# A nanobody against a Comamonas DUF3168 protein

## The target surface

The binder covers a mostly helical face of the target. Small nonpolar side chains, chiefly alanine with some valine and proline, form a shallow greasy patch there, and acidic and amide side chains line its edges. A binder therefore has to fill a flat, nonpolar surface while coping with polar and negatively charged neighbours.

The target is a DUF3168 domain-containing protein from Comamonas, and the binder is a nanobody. No laboratory measurements stand behind this page: the structures and the binding outcomes alike are computational predictions.

Target sequence: MTVPFYRVAKASPAVLAVLGDPEPRIYPWGENDDEECAYPYVTFRTDLLPSNVLAGRACADEGQLSIDIWAQSDQSAKAVRDALRNAIELHCYINTIRDMGRDPSTRSYRISLDVSWWVRRT

Starting nanobody: QVQLQESGGGLVQAGGSLRLSCAASGNTSGLIFTGWYRQAPGKEREFVAGIVSGETYYADSVKGRFTISRDNAKNTVYLQMNSLKPEDTAVYYCAALRYHGVDFYWGQGTQVTVSS

Modelled complex:
Amino acid sequence: MTVPFYRVAKASPAVLAVLGDPEPRIYPWGENDDEECAYPYVTFRTDLLPSNVLAGRACADEGQLSIDIWAQSDQSAKAVRDALRNAIELHCYINTIRDMGRDPSTRSYRISLDVSWWVRRT
Amino acid sequence: QVQLQESGGGLVQAGGSLRLSCAASGNTSGLIFTGWYRQAPGKEREFVAGIVSGETYYADSVKGRFTISRDNAKNTVYLQMNSLKPEDTAVYYCAALRYHGVDFYWGQGTQVTVSS
């Protein structure tokens, strides 16, 4: 089961404006950690609920999505936050939004979103 | 409703400049995005420049040459286009998106033609 975060976000003009068009800088966590990414960019990770896959169907139809926004300024991080909220909040439940300030290890500004995303299964 | 009206297009020689304007009217509160798209003949519409939450963004193909700005008192967004190239030839559309809106607002477009 896949949470459709990238597909939903890519459909938003506001997201394309802040993260790049036609391929927004949205990366699954770990795919770009050995290369310098152009700012601003977004990383995300999906944590599936513990479940067993029943014979002939996928069981997991809820995902917890952790989204990190990385930017060179607070204003840029907030613009990305606003664009992402606009794109996704009708499709999911945003549990928290945390302004993490300037991350000392990367020296970039970070905003984190924790999101519950439900994908319908038959 | 939001109505968008572009102006400022025309014919210019390569290396020249144009300034496009997009006047917005109607209920202009609650917009998350305002900006410019363009469509060249036979191509898909592409992003040019936009403003999201007061921050400006540009397509890579126009960075350093185009500048978007807004005059909130006039509800007008501008696109200053410098160092124009023949590949910038397109119909330029003003676009806006409302918070939680599903439909984008478009202007009618203005033609920009850059001769070599």

Residues are numbered sequentially along each chain as shown, not by an antibody scheme.

In the starting model, binder residues Phe33 (CDR1), Val52 and Tyr57 (both CDR2) lay over the target's Ala14, Ala17, Val18 and Ala79. CDR3 reached the target's Pro13 through Phe104, and its Asn86 and Glu89 through His100. Framework residue Phe47 sat against the target's Ala17 and Asp21. Each round below made one change to the reference, meaning the best design so far, beginning with the starting nanobody.

## The CDR3 tip: positions 99 and 101

Round 1 tested Tyr99→Arg. Tyr99 sat in CDR3 and made only light contact with the target's Asp82 and Asn86. The Tyr99→Arg mutant was predicted to bind the target far less avidly than the reference, which stayed unchanged. The model could not place the arginine variant with confidence. The target has acidic residues nearby, but a positive charge evidently did not secure a favourable predicted contact; the long, charged side chain may simply have fitted poorly.

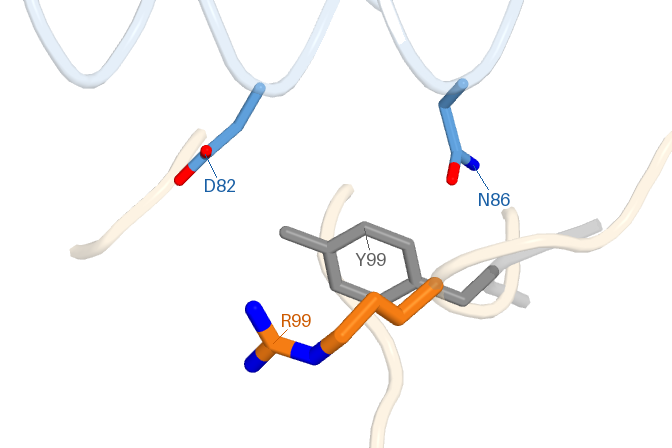
Tyr99→Arg, with the old side chain in gray, the new one in orange and the target's Asp82 and Asn86 in blue. In every panel, a dashed line is a polar contact in that particular model; the text goes by what most predictions agree on, which may be fewer bonds.

Round 2 tested Gly101→Glu, also in CDR3. Gly101 had no lasting contact with the target. The variant was scored against the reference, and its predicted binding was judged worse, so the starting design was kept. No reliable placement emerged for the glutamate. Adding negative charge near a partly acidic surface is a possible reason, though no lost contact at this position demonstrates it.

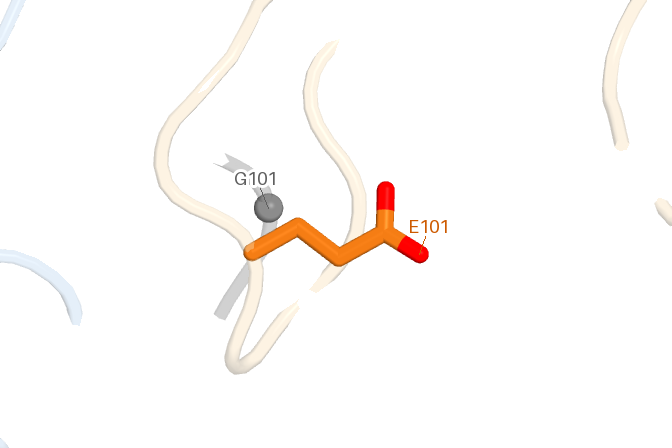
Gly101→Glu in CDR3, with no target residue close enough to be drawn.

## CDR2 and CDR3: positions 53 and 102

Round 3 tested Ser53→Phe in CDR2. Ser53 rested on the target's Ala79 and hydrogen-bonded to its Asp82. By the model's reckoning, the Ser53→Phe variant was a stronger binder than the reference, and it became the new reference. Phe53 covered the target's Ala79, Asp82, Ala83 and Asn86. In CDR3, Leu97 now met Pro13, while Tyr99 touched Asn86 and hydrogen-bonded to Glu89. Ile32 lost its contacts with Asp82 and Asn86, and Phe33 its contact with Ala14. The likely gain was the larger nonpolar surface of phenylalanine, which outweighed the lost serine hydrogen bond.

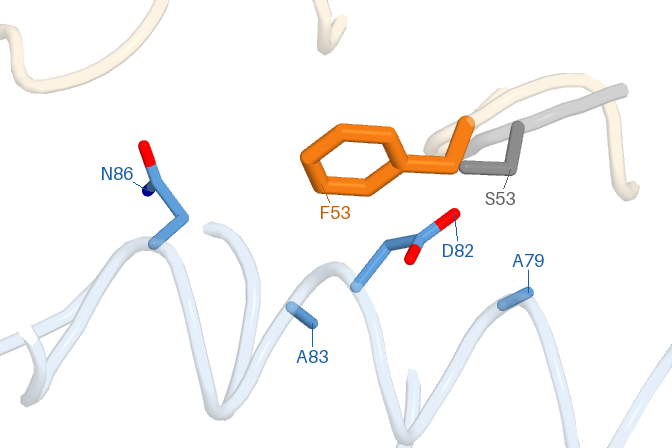
Ser53→Phe beside the target's Ala79, Asp82, Ala83 and Asn86.

Round 4 tested Val102→Gln in CDR3. Val102 had no steady contact with the target. When introduced into this binder, Val102→Gln was predicted to impair binding, and the reference was retained. Gln102 did not make a steady contact either, so the interface offers no explanation for the loss.

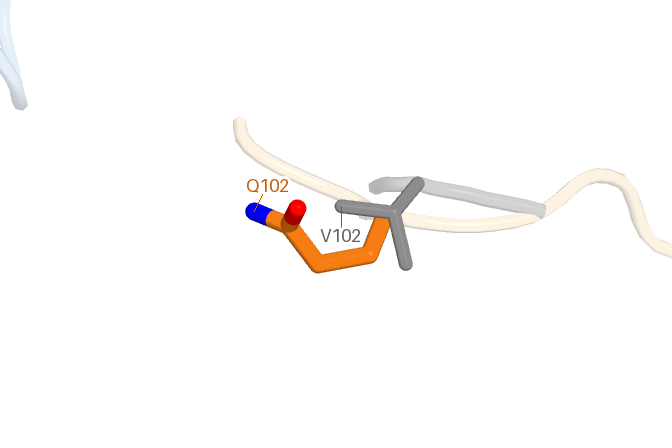
Val102→Gln in CDR3, with no target residue close enough to be drawn.

## Over the alanine patch: positions 33, 57 and 52

Round 5 tested Phe33→Leu in CDR1. In the reference, Phe33 lay against the target's Ala17. The Phe33→Leu mutant was expected to bind the target far less avidly than the reference, so Phe33 stayed. The model found no dependable arrangement for the leucine variant. Leucine is nonpolar too, so greasiness alone was apparently not enough; the larger aromatic ring probably covered this spot better.

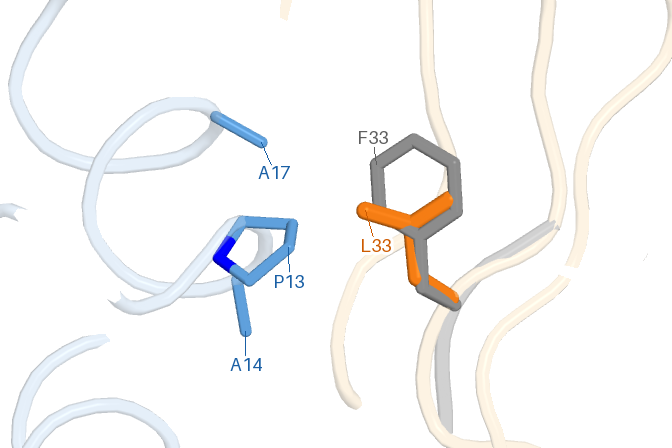
Phe33→Leu laid onto the earlier design's pose, with the target's Pro13, Ala14 and Ala17.

Round 6 tested Phe33→Glu at the same position, where the phenylalanine still rested on the target's Ala17. The variant was scored against the reference, and its predicted binding was judged far worse. It was not carried forward, and its placement was uncertain. Glutamate replaces the ring with a negative charge, which is probably a poor match for an alanine surface.

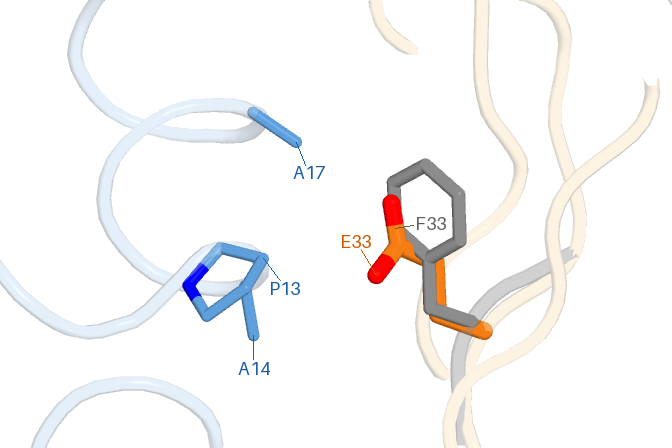
Phe33→Glu laid onto the earlier design's pose, with the target's Pro13, Ala14 and Ala17.

Round 7 tested Tyr57→Glu in CDR2. Tyr57 covered the target's Ala17 and Val18. By the model's reckoning, the Tyr57→Glu variant was a far weaker binder than the reference, which remained in place. The prediction gave no trustworthy position for Glu57. As at position 33, the likely problem was a charged side chain facing nonpolar ones.

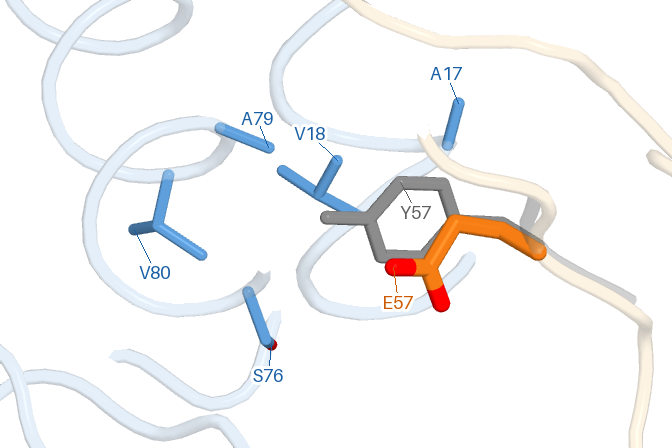
Tyr57→Glu near the target's Ala17, Val18, Ser76, Ala79 and Val80.

Round 8 tested Val52→Phe in CDR2. Val52 sat against the target's Ala14 and Val18. When introduced into this binder, Val52→Phe was predicted to impair binding severely, and Val52 was kept. The variant had no well-defined pose. Phenylalanine preserves the nonpolar character but is much larger than valine, so crowding is the plausible cause.

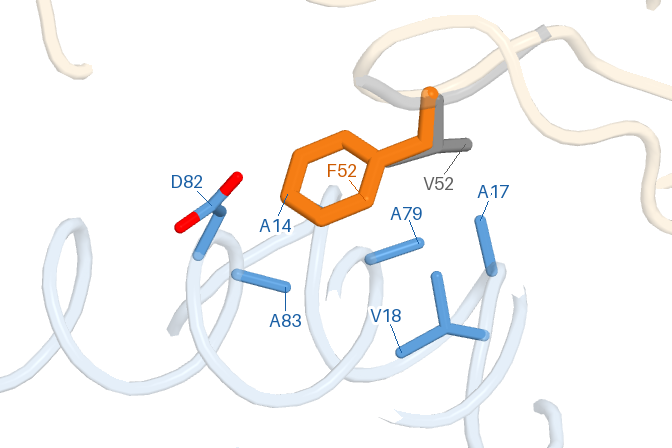
Val52→Phe laid onto the earlier design's pose, with the target's Ala14, Ala17, Val18, Ala79, Asp82 and Ala83.

## Around Asn86: positions 99, 32 and 53

Round 9 returned to CDR3 with Tyr99→Ile. In this reference, Tyr99 touched the target's Asn86 and hydrogen-bonded to its Glu89. The Tyr99→Ile mutant was predicted to bind about as avidly as the reference, and the reference was left as it was. Ile99 only grazed Asn86 and had lost the hydrogen bond. That bond was therefore probably worth little overall, since a nonpolar side chain without it scored about the same.

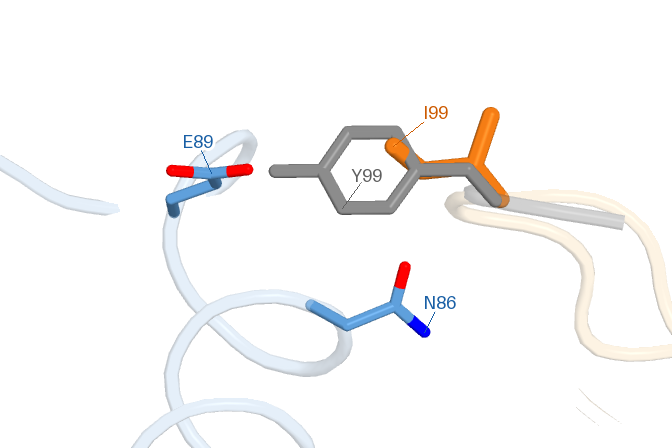
Tyr99→Ile beside the target's Asn86 and Glu89.

Round 10 tested Ile32→Thr in CDR1. Ile32 made slight contact with the target's Ala14 and Asn86. The variant was scored against the reference, and its predicted binding was judged far worse, so Ile32 remained. The threonine version could not be positioned reliably. Threonine is smaller and more polar, which may have weakened the nonpolar fit, but such light contacts do not account for so large a drop.

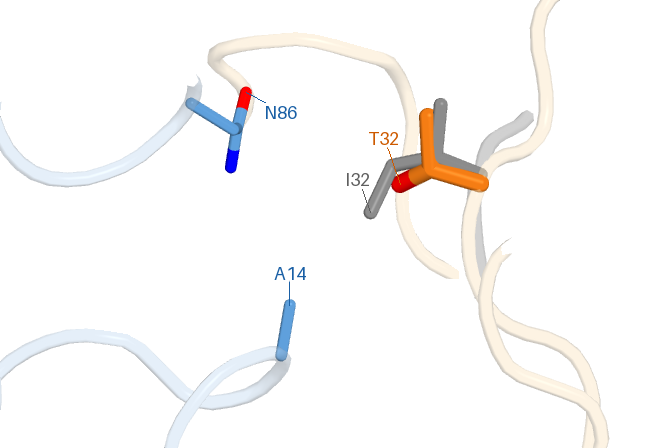
Ile32→Thr near the target's Ala14 and Asn86.

Round 11 tested Phe53→Ile in CDR2. Phe53 covered the target's Ala79, Asp82, Ala83 and Asn86. By the model's reckoning, the Phe53→Ile variant was a far weaker binder than the reference, and Phe53 was retained. Confidence in the isoleucine variant's pose was lacking. Isoleucine has neither the broad ring of phenylalanine nor the hydrogen-bonding group of the original serine, which may be why it suited this mixed surface poorly.

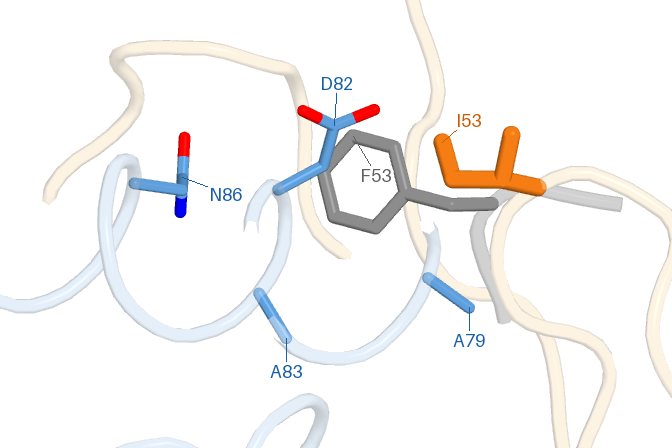
Phe53→Ile beside the target's Ala79, Asp82, Ala83 and Asn86.

## CDR2 and its neighbour in CDR3: positions 57, 101, 55 and 52

Round 12 tested Tyr57→Phe. Tyr57 still lay over the target's Ala17 and Val18, with no hydrogen bond from its hydroxyl in the model. When introduced into this binder, Tyr57→Phe was predicted to improve binding greatly, and it became the new reference. Phe57 rested on Val18 and Ala79. Elsewhere, Val52 lost its contact with Ala14 and Phe53 its contact with Ala79. The contact list did not grow, so the likeliest benefit was removing a polar hydroxyl from a nonpolar setting.

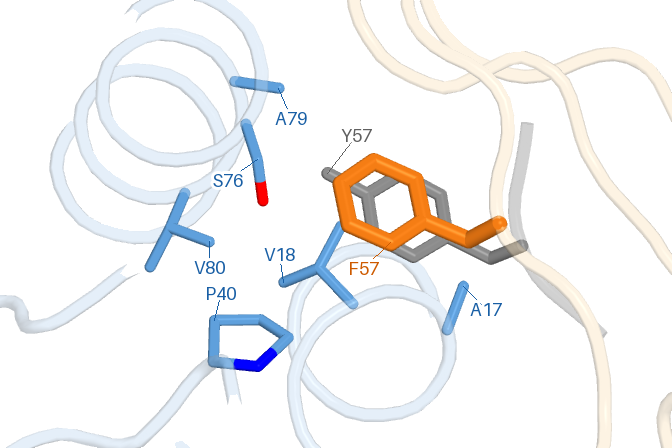
Tyr57→Phe near the target's Ala17, Val18, Pro40, Ser76, Ala79 and Val80.

Round 13 tried Gly101→Glu again, now in the newer reference. Gly101 still had no steady contact with the target. The Gly101→Glu mutant was expected to bind about as avidly as the reference, so glycine was kept. Glu101 made no steady contact either. The same change had looked worse in the starting design, so its effect seems to depend on the surrounding sequence; the contacts do not show how.

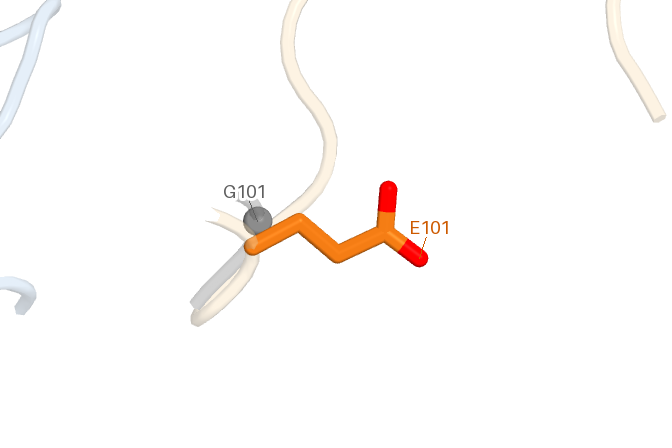
Gly101→Glu in the newer reference, with no target residue close enough to be drawn.

Round 14 tested Glu55→Gly in CDR2. Glu55 sat against the target's Gln75 and Ala79. The variant was scored against the reference, and its predicted binding was judged about equivalent; the reference did not change. Gly55 only skimmed those two residues. Meanwhile Val52 touched Ala14, Phe53 touched Ala79, and the backbone of the binder's Gly54 hydrogen-bonded to Gln75. These new contacts may have offset the missing side chain.

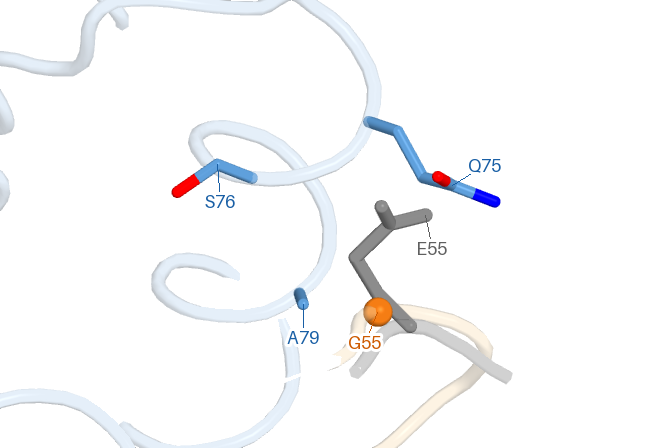
Glu55→Gly beside the target's Gln75, Ser76 and Ala79.

Round 15 tested Val52→Trp. Val52 sat on the target's Val18. By the model's reckoning, the Val52→Trp variant was a far weaker binder than the reference, and valine stayed. No convincing pose was found. Tryptophan is larger still than the phenylalanine tried here earlier, so excess bulk is again the simplest explanation.

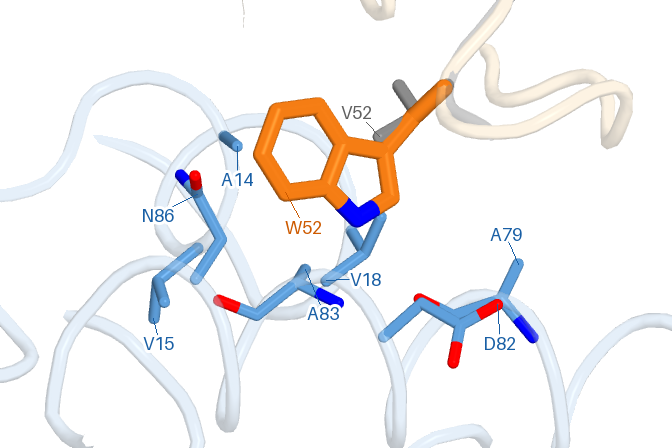
Val52→Trp laid onto the earlier design's pose, with the target's Ala14, Val15, Val18, Ala79, Asp82, Ala83 and Asn86.

## Around Pro13 and back to CDR2: positions 97, 104 and 57

Round 16 tested Leu97→Gln in CDR3. Leu97 lay against the target's Pro13. When introduced into this binder, Leu97→Gln was predicted to impair binding, and Leu97 was kept. Gln97 still touched Pro13, and its side chain hydrogen-bonded to the backbone of Ala14, while Val52 also gained contact with Ala14. Extra contacts did not bring a better prediction; a polar side chain probably paid too much to sit against proline.

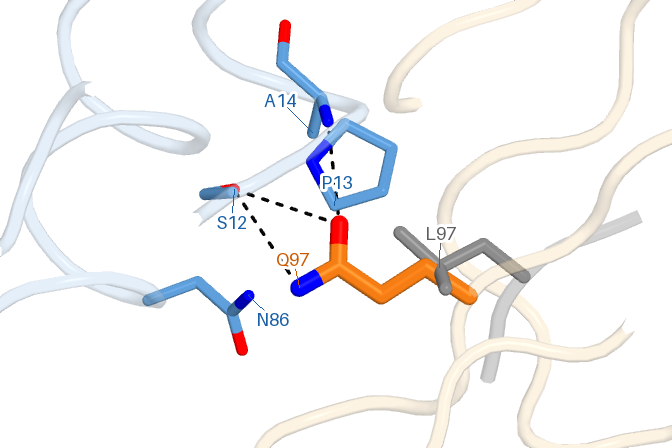
Leu97→Gln near the target's Ser12, Pro13, Ala14 and Asn86.

Round 17 tested Phe104→Leu, also in CDR3. Phe104 rested on the target's Pro13. The Phe104→Leu mutant was predicted to bind the target more avidly than the reference, and it became the new reference. Leu104 touched Pro13 just as phenylalanine had. A smaller nonpolar side chain may fit better here, but the unchanged contact does not explain the gain.

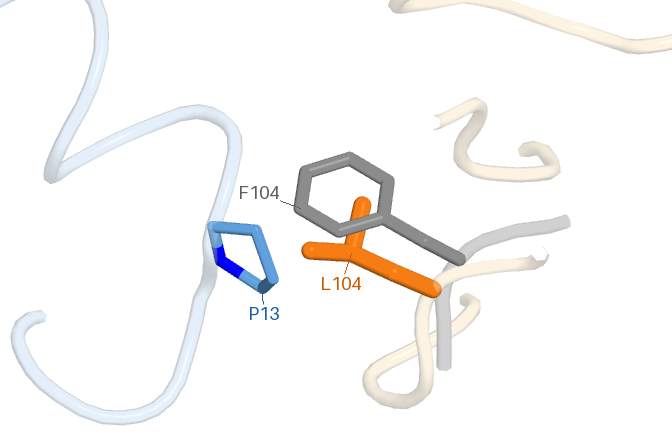
Phe104→Leu beside the target's Pro13.

Round 18 tested Leu97→Phe. Leu97 now met the target's Pro13 and Ala14. The variant was scored against the reference, and its predicted binding was judged about equivalent, so leucine was retained. Phe97 kept both contacts, while Ile32 touched Asn86 and Phe33 touched Pro13. Both side chains are nonpolar, which probably matters more here than the aromatic ring.

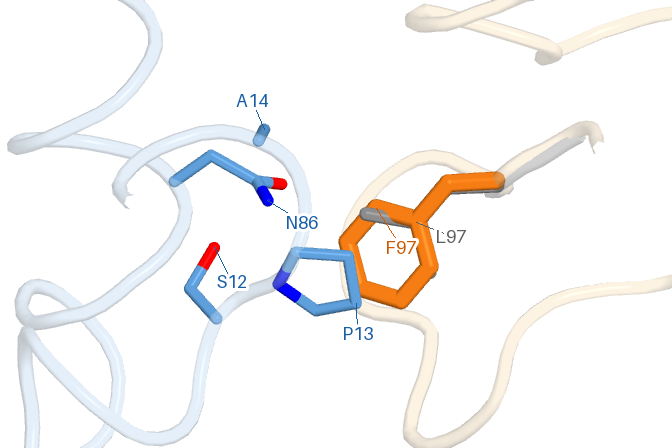
Leu97→Phe near the target's Ser12, Pro13, Ala14 and Asn86.

Round 19 tested Phe57→Lys in CDR2. Phe57 covered the target's Ala17, Val18 and Ala79. By the model's reckoning, the Phe57→Lys variant was a far weaker binder than the reference, which was left intact. Its pose was not predicted with confidence. A positive charge fared as badly as the negative one tried earlier, suggesting that this patch disfavours charge of either sign.

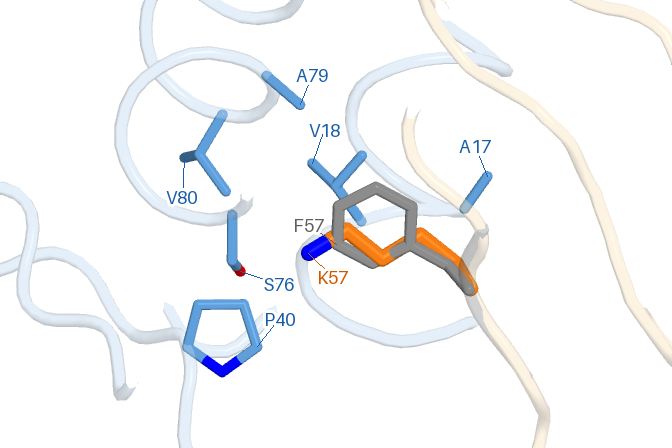
Phe57→Lys laid onto the earlier design's pose, with the target's Ala17, Val18, Pro40, Ser76, Ala79 and Val80.

## The final complex

The best design was the reference from round 17, carrying Ser53→Phe/Tyr57→Phe/Phe104→Leu. It was predicted to bind far better than the starting nanobody, and its modelled interface was confident.

Final nanobody: QVQLQESGGGLVQAGGSLRLSCAASGNTSGLIFTGWYRQAPGKEREFVAGIVFGETFYADSVKGRFTISRDNAKNTVYLQMNSLKPEDTAVYYCAALRYHGVDLYWGQGTQVTVSS

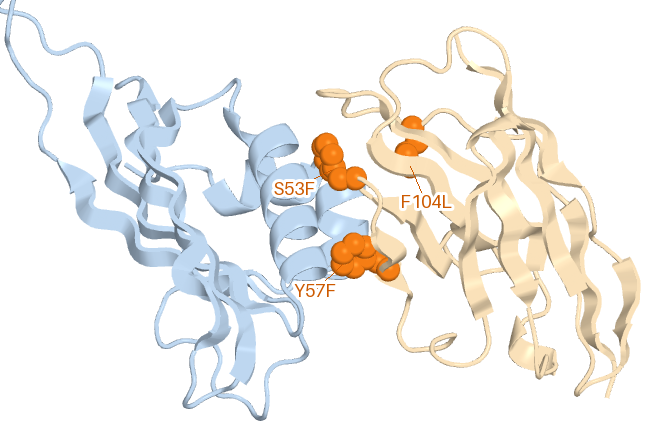
The whole final complex, with the target in pale blue, the binder in pale orange and the side chains that differ from the start as orange spheres.

## What this target wants from a binder

The predictions favoured a nonpolar centre with carefully matched sizes. Binder position 33 called for phenylalanine over the target's Ala17, since neither leucine nor glutamate held up. Position 57 favoured phenylalanine over tyrosine on Ala17, Val18 and Ala79, and both charged replacements failed badly in the model. Position 52 needed something compact: valine served, whereas phenylalanine and tryptophan were probably too large.

Position 53 favoured phenylalanine, which reached the target's Asp82, Ala83 and Asn86; serine was predicted to be weaker, and isoleucine was a poor substitute. Around Pro13, position 97 accepted leucine or phenylalanine but not glutamine, and position 104 favoured leucine over phenylalanine.

At the polar edge, His100 hydrogen-bonded to Asn86 through its backbone and also to Glu89. It looked important in the model but was never varied, and neither was Phe47 beside Ala17 and Asp21. Position 99 tolerated tyrosine or isoleucine, while arginine did badly in the starting design. Position 55 was tolerant of glycine.

Some preferences remain less well explained. Isoleucine was favoured at position 32 and valine at 102, despite slight or absent target contact. Glutamate at 101 looked harmful in one background and neutral in another. Overall, the predictions favour nonpolar side chains of the right size over the alanine patch and advise against placing charge there. They also caution against counting contacts alone, because an added hydrogen bond did not rescue glutamine at position 97.